The starting design is an antibody Fv that sits against a helical face of an HPt domain-containing protein from Endozoicomonas, which it engages through its light chain. Binding has not been measured, and every structure and effect described here is a computed prediction.

The target sequence is: MLDLTNLQQITDGNRAMLNSLLSEFVRTTDSDLKDLANAVSSQQKDLITRLSHRIKGAASIVGASELAELTGELETKGKQAHPDDSSELLNKIIDCYNDVSKEIDLYK

The starting design is: VH: EVQLVESGGGLVQPGGSLRLSCAASGFTIKDYAIHWVRQAPGKGLEWVAATSLYRGRTTYADSVKGRFTISADTSKNTAYLQMNSLRAEDTAVYYCARGTTSPPDVFAYWGQGTLVTVSS VL: DIQMTQSPSSLSASVGDRVTITCRASQSIGILLAWYQQKPGKAPKLLIYSFFFLGSGVPSRFSGSRSGTDFTLTISSLQPEDFATYYCQQSGSGITFGQGTKVEIK

Here is the predicted structure of the unmutated complex.
């Protein structure tokens, strides 16, 4: 579920600016998720942590709270000695991002 | 090794019937969705039908609803496509493919295809 | 019903060329787009799913991207074995394939 309240307040109801911020979120998150998937596959713990943190921050700004929560979980796993189960959590992140992407397409 | 083998294709007259089989090995068909995808000669791919035993669901393309019935026999690890009231536009190579246990439905495993020709 | 408009319908290219193929969805499909390669007389082979994940054993010269509902398959350096027909497939609502793009040797 996407809550645009924060972005609507930041943009003062400017629809073009809101759409531009959403488009930037999708563009950067598509790239970051591709990199995150590669990092998970290669068990690169530092990269998993940094990419998860970045996606979490962006998701929080656009009001994608479930995506922020799931990427926060993956960030925490990246700091552990054994980032086991990262593939399962990554799949949940990707599924959630699909829902967010469809919801953004609807608003734009 | 995951394998899907189609059989039962052939020449049939318009209005006729044919039953295709998709024999699976290397996995249990009740755990996956089984799809039929067809390709008319020189044309693109068209999804036809799917059955998912673990979800208890069957779905059909509008072009075949009411004429085609997809089913499966878990004891033989085989899916079937019963095709009735065949038309010339049903002429195609018919592939069976294994979907995934969850979305997205993508097809990493395909059979070799079986040709169905509907002609007078 | 979601229509997938694939372009171009065919192209000619040389070994080593960068090739791009596009699919446009008639409505939102989220990330749920796959790409397939098909050679004559053979079943399709999965290249990419969820628009950017490589299928098993697929070389890294294949990549996928999107902008909105426009999806792109890129082959960074075309190889002799890449001459084939390529199809996109959506699974956001039902299952629909694009019409195909034939890649031929120049």
């Amino acid at each position: 579920m996407l809550d645009l309240t924060n972005l609507q307040q930041i943009t003062d109801g400017n629809r073009a600016m809101l759409n531009s911020l959403l488009s930037e979120f999708v563009r950067t998150t598509d790239s970051d998720l591709k990199d995150l998937a590669n990092a998970v596959s290669s068990q690169q713990k530092d990269l998993i942590t940094r990419l998860s943190h970045r996606i979490k921050g962006a998701a929080s700004i656009v009001g994608a709270s479930e995506l922020a929560e799931l990427t926060g979980e993956l960030e925490t796993k990246g700091k552990q000695a054994h980032p086991d189960d990262s593939s399962e959590l990554l799949n949940k992140i990707i599924d959630c991002y699909n829902d967010v992407s469809k919801e953004i397409d609807l608003y734009k | 090794e995951v394998q899907l083998v189609e059989s039962g294709g052939g020449l049939v007259q318009p209005g006729g019937s044919l039953r295709l089989s998709c024999a699976a090995s290397g996995f249990t068909i009740k755990d996956y969705a089984i799809h039929w995808v067809r390709q008319a000669p020189g044309k693109g791919l068209e999804w036809v039908a799917a059955t998912s035993l673990y979800r208890g669901r069957t779905t059909y393309a509008d072009s075949v609803k009411g004429r085609f019935t997809i089913s499966a026999d878990t004891s033989k690890n085989t899916a079937y496509l019963q095709m009735n009231s065949l038309r010339a536009e049903d002429t195609a190579v018919y592939y069976c493919a294994r979907g995934t246990t969850s979305p997205p439905d993508v097809f990493a495993y395909w059979g070799q295809g079986t040709l169905v020709t509907v002609s007078s | 019903d979601i229509q997938m408009t694939q372009s171009p319908s065919s192209l000619s290219a040389s070994v080593g060329d960068r090739v791009t193929i596009t699919c446009r969805a008639s409505q939102s499909i989220g990330i749920l787009l796959a790409w397939y390669q098909q050679k004559p007389g053979k079943a399709p082979k999965l290249l990419i799913y969820s628009f950017f994940f490589l299928g098993s054993g697929v070389p890294s010269r294949f990549s996928g991207s999107r902008s909105g509902t426009d999806f792109t398959l890129t082959i960074s350096s075309l190889q002799p074995e890449d001459f084939a027909t390529y199809y996109c497939q959506q699974s956001g609502s039902g299952i629909t394939f694009g019409q195909g793009t034939k890649v031929e040797i120049k």

Residues are numbered sequentially along each chain, not by an antibody scheme. In CDR-L1, light Ser28 hydrogen-bonds to target Asp105, light Ile31 lies against target Tyr97 and Asn98, and light Leu32 also meets Asn98. In CDR-L2, light Phe51 rests on target Asp30, light Phe52 on target Leu33 and Lys34, and light Phe53 on target Ala37 and Ile94. From the framework, light Arg66 forms a salt bridge with target Asp30 and hydrogen-bonds to target Tyr97 and Ser101. Each round alters the best design so far, called the parent.

In round 1, light Gly92→Asp scores far below the parent. This CDR-L3 glycine only grazes target Lys102. An aspartate could in principle pair with that lysine, but the model cannot place the variant reliably, so no contacts explain the loss.

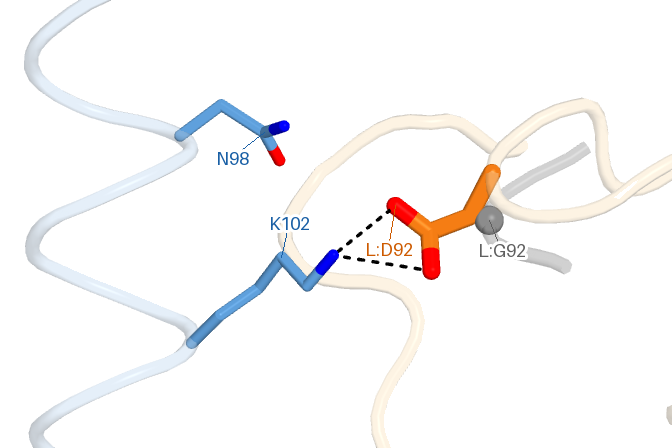
Light Gly92→Asp is shown near target Asn98 and Lys102, with the old residue in gray, the new one in orange and target residues in blue. These views use one predicted model apiece and draw its polar contacts as dashes; the text follows the consensus of the predictions, so the two can differ.

Round 2 combines light Ser28→His with light Phe53→Trp, and the predicted effect is strongly negative. Both changes enlarge a residue already touching the target, the first at Asp105 and the second at Ala37 and Ile94. Crowding is plausible, but the variant's placement is uncertain and neither change can be singled out.

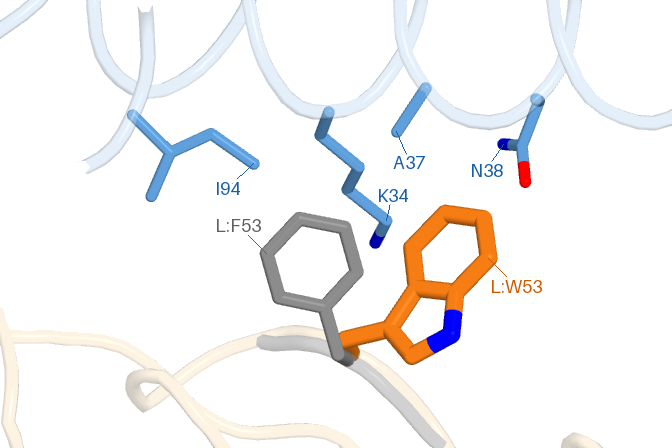
Light Phe53→Trp is shown with target Lys34, Ala37, Asn38 and Ile94.

With light Ser28→Tyr and light Leu32→Ile, the design in round 3 is much less likely to bind, by the model. A large ring replaces the serine bonded to target Asp105, while the side chain against target Asn98 now branches closer to the backbone. Either might disturb CDR-L1, and no dependable complex emerges.

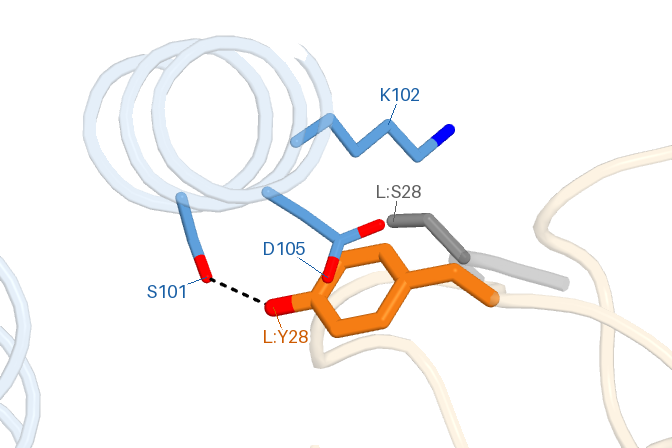
Light Ser28→Tyr appears beside target Ser101, Lys102 and Asp105.

Light Phe52→Lys, in round 4, scores far below the parent. The ring lies against target Leu33 and Lys34, whereas the lysine variant finds no settled position. The likely cost is the exchange of a broad nonpolar surface for a flexible chain, which also brings a positive charge near the target's own lysine.

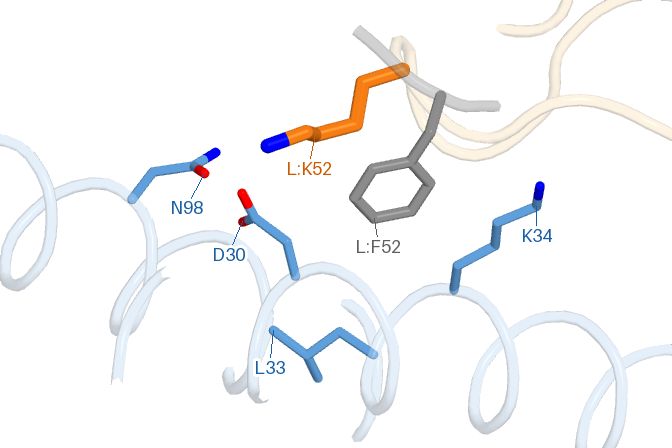
Light Phe52→Lys is shown among target Asp30, Leu33, Lys34 and Asn98.

Round 5 pairs light Gly30→Ser with light Leu32→Phe, for a large negative predicted effect. The glycine skims target Asn98, Ser101, Lys102 and Asp105, and the leucine rests on target Asn98. There may be little room for added atoms so near the helix, although the new complex is too uncertain to confirm this.

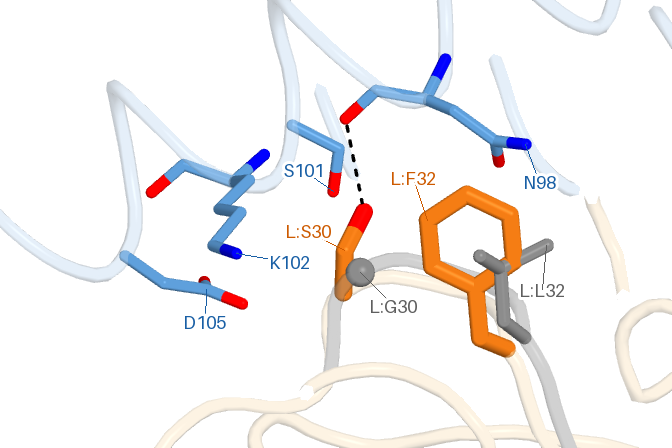
Light Gly30→Ser and Leu32→Phe are drawn with target Asn98, Ser101, Lys102 and Asp105.

In round 6, light Leu32→Met and light Phe51→Glu together score far below the parent. Methionine reshapes the side chain facing target Asn98, and glutamate puts an acid where a ring meets target Asp30. Repulsion between the acids is a reasonable inference, but the changes are not separated and the model gives no reliable arrangement.

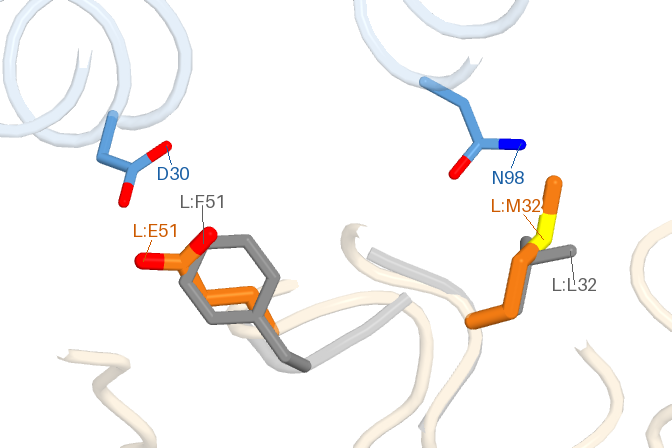
Light Leu32→Met and Phe51→Glu are overlaid on the parent's pose near target Asp30 and Asn98.

Round 7 makes the single change light Phe51→Val, which scores above the parent. Unlike the ring, valine keeps no lasting contact with the target. Neighbouring light Phe52 takes up the contact with target Asp30 and releases target Leu33, suggesting that a smaller residue at 51 lets the loop settle differently. This variant becomes the parent.

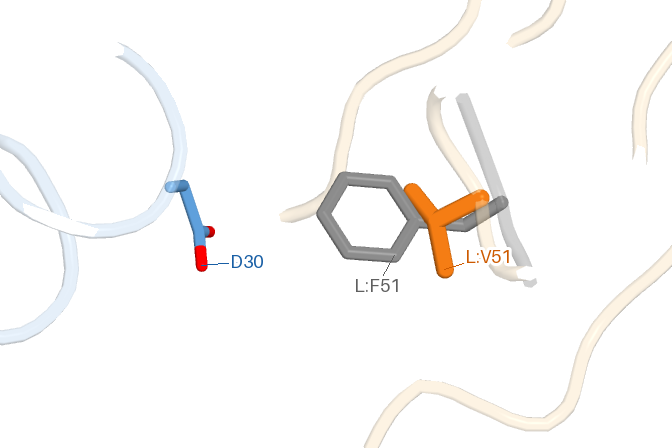
Light Phe51→Val is shown with target Asp30.

Heavy Pro103→Arg and light Leu32→Ala, in round 8, have a positive predicted effect. The CDR-H3 proline has no persistent contact, but arginine forms a salt bridge with target Asp95, lies along target Ile94, and hydrogen-bonds to both the side chain and backbone of target Asn91. Its long stem and charged tip suit a nonpolar patch bordered by an acid. The alanine, meanwhile, only brushes target Asn98. The arginine's contacts offer an explanation, but the gain belongs to the pair, and both are carried forward.

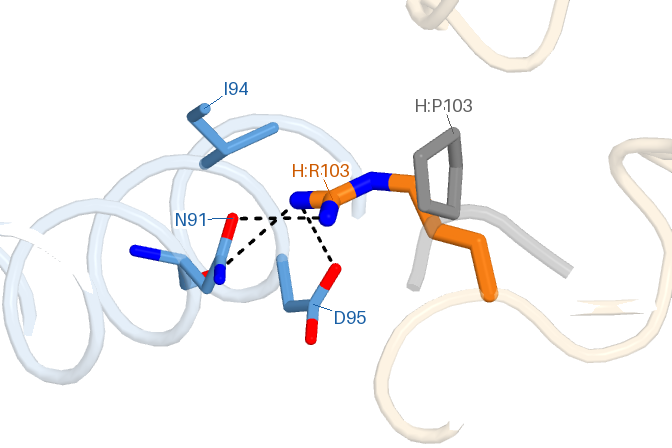
Heavy Pro103→Arg appears with target Asn91, Ile94 and Asp95.

Round 9 introduces light Phe53→Ile and light Gly92→Asp, and the model finds the design more likely to bind. Isoleucine keeps the contacts with target Ala37 and Ile94, while target Leu33, touched by light Phe53 in the parent, returns to light Phe52. The aspartate forms a salt bridge with target Lys102, and heavy Arg103 loses its bond to the side chain of target Asn91. Both changes enter the parent. Since the same aspartate scores poorly alone in round 1, its effect appears to depend on the surrounding design.

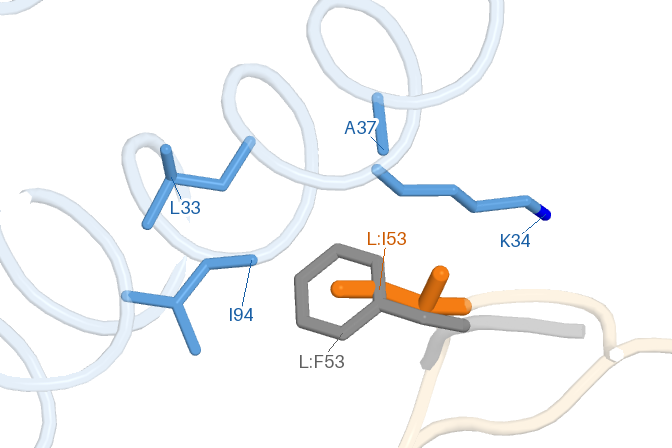
Light Phe53→Ile is drawn with target Leu33, Lys34, Ala37 and Ile94.

For light Ser28→Phe with light Phe52→Arg, in round 10, the predicted effect is strongly negative. The first change removes the hydroxyl that suits target Asp105, and the second substitutes a charged side chain for the ring spanning target Asp30, Leu33 and Lys34. Either loss could matter, and the variant cannot be positioned with confidence.

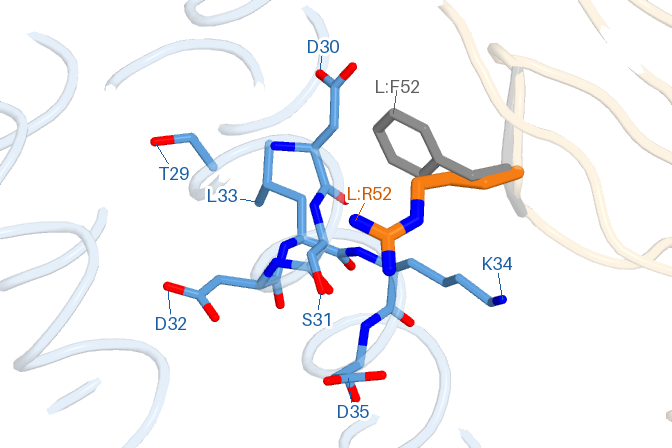
Light Phe52→Arg is overlaid on the parent's pose beside target residues Thr29 to Asp35.

In round 11, heavy Arg103→Ile and light Ser50→Leu score far below the parent. Isoleucine retains none of the arginine's contacts with target Asn91, Ile94 and Asp95. Leucine presses on target Ile94, which the serine hardly reaches, but light Ile53 loses that residue and light Arg66 no longer packs against target Asp30. The new nonpolar contact seems a poor exchange, although the cost of each change is unknown.

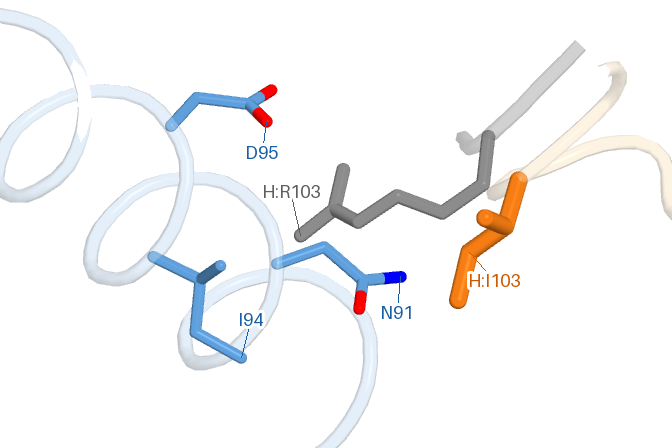
Heavy Arg103→Ile is shown with target Asn91, Ile94 and Asp95.

Light Ser50→Gly and light Ile53→Leu, in round 12, score about level with the parent, which is retained. Glycine gives up a marginal contact with target Ile94, while leucine holds that residue but loses target Ala37. Heavy Arg103 also loses its bond to the backbone of target Asn91, and light Arg66 its packing against target Asp30. These details apparently have some latitude.

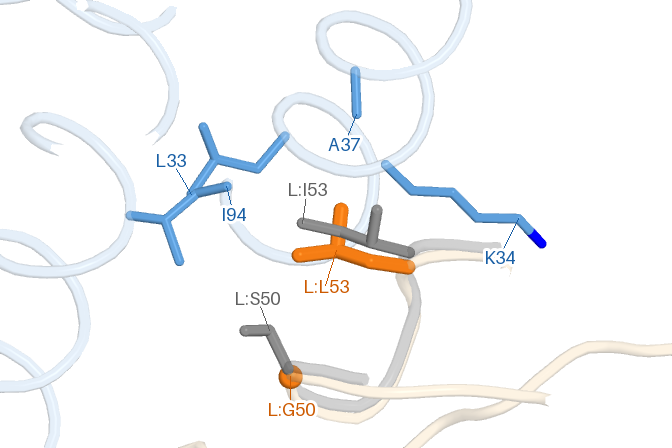
Light Ile53→Leu and Ser50→Gly appear with target Leu33, Lys34, Ala37 and Ile94.

Round 13 brings light Phe52→Gln and light Asp92→Tyr, leaving the design much less likely to bind, by the model. The ring over target Asp30, Leu33 and Lys34 is removed along with the charge that pairs with target Lys102. No trustworthy complex results, and either change may be responsible.

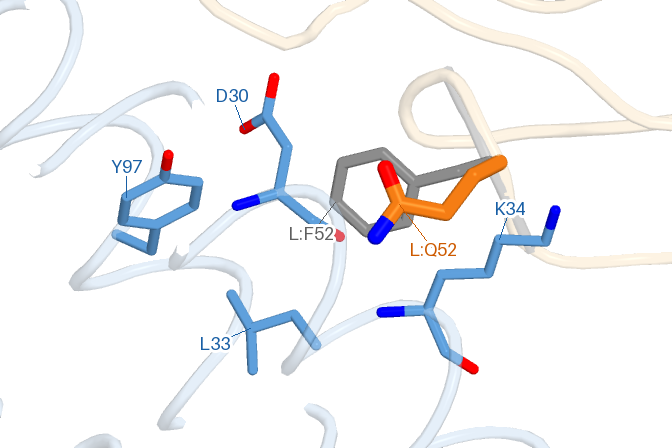
Light Phe52→Gln is overlaid on the parent's pose with target Asp30, Leu33, Lys34 and Tyr97.

Light Phe52→Tyr alone, in round 14, scores far below the parent. Tyrosine still lies against target Asp30 and Lys34 and adds a hydrogen bond to Asp30, but it leaves target Leu33. That loss is an incomplete explanation, since light Phe52 also leaves it in round 7. The hydroxyl may be costly to accommodate at a partly nonpolar site, even with a bonding partner.

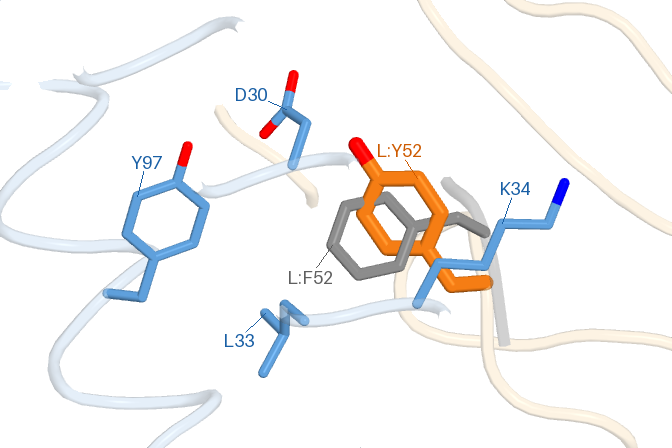
Light Phe52→Tyr is shown among target Asp30, Leu33, Lys34 and Tyr97.

Round 15 combines light Phe52→Tyr with light Asp92→Gln, and the predicted effect is again strongly negative. Tyrosine makes the same contacts as before, while glutamine replaces the salt bridge to target Lys102 with a hydrogen bond. Because tyrosine alone produces a large drop, this says little about glutamine.

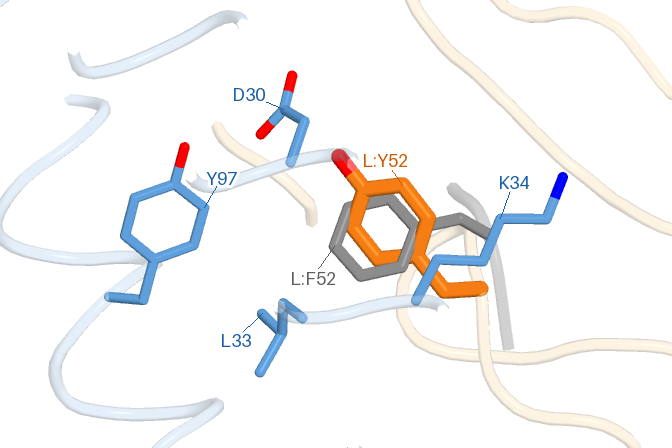
Light Phe52→Tyr in this variant is drawn with target Asp30, Leu33, Lys34 and Tyr97.

In round 16, heavy Ser102→Phe with light Phe52→Gln scores far below the parent. The serine hydrogen-bonds to target Asn91, which a phenylalanine side chain cannot do, and glutamine again removes the ring from target Asp30, Leu33 and Lys34. The variant's placement is unresolved, as is each change's share of the loss.

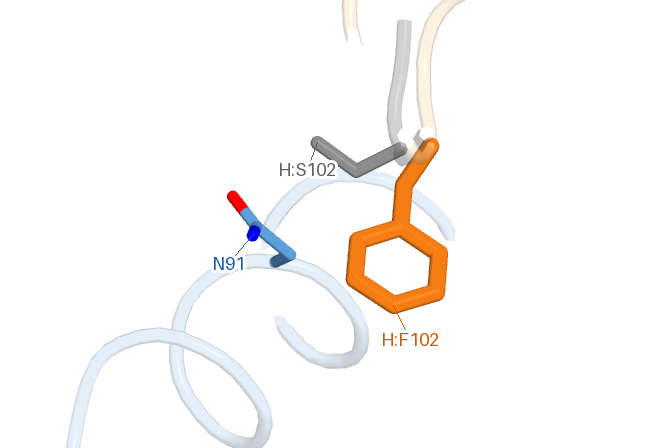
Heavy Ser102→Phe is overlaid on the parent's pose beside target Asn91.

The best design overall is that of round 9, carrying heavy Pro103→Arg and light Leu32→Ala, Phe51→Val, Phe53→Ile and Gly92→Asp. It scores far above the start, and its interface is predicted with confidence.

Its sequence is: VH: EVQLVESGGGLVQPGGSLRLSCAASGFTIKDYAIHWVRQAPGKGLEWVAATSLYRGRTTYADSVKGRFTISADTSKNTAYLQMNSLRAEDTAVYYCARGTTSRPDVFAYWGQGTLVTVSS VL: DIQMTQSPSSLSASVGDRVTITCRASQSIGIALAWYQQKPGKAPKLLIYSVFILGSGVPSRFSGSRSGTDFTLTISSLQPEDFATYYCQQSDSGITFGQGTKVEIK

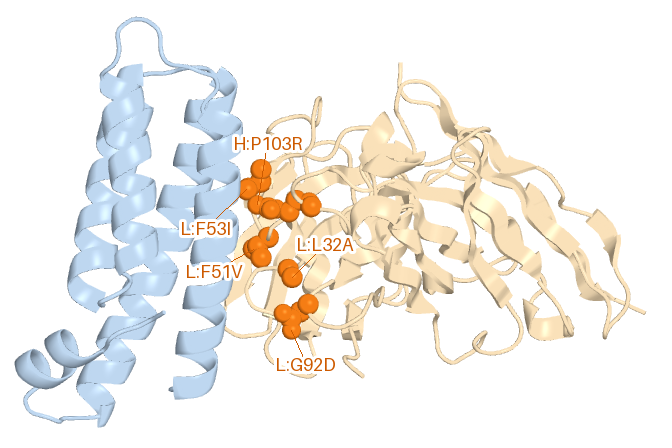
The final complex is shown with the target in pale blue, the binder in pale orange and the side chains that differ from the start as orange spheres.

Against this target, the predictions favor nonpolar packing from CDR-L2 supported by complementary charges. Light 52 is best as phenylalanine over target Asp30, Leu33 and Lys34. Light 53 suits a branched aliphatic residue against target Ile94, and light 51 does better as valine than as phenylalanine. The favored charge pairs are heavy Arg103 with target Asp95 and, in the improved background, light Asp92 with target Lys102. Light Arg66 at target Asp30 and light Ile31 at target Tyr97 and Asn98 also carry the interface, though neither is varied. Small hydrogen-bonding serines fit at light 28 and heavy 102, facing target Asp105 and Asn91.

The predictions most clearly disfavor polar or charged replacements at light 52, even tyrosine. On the weaker evidence of paired changes, they also discourage rings at light 28, light 32 and heavy 102, an acid facing target Asp30, and removal of heavy Arg103.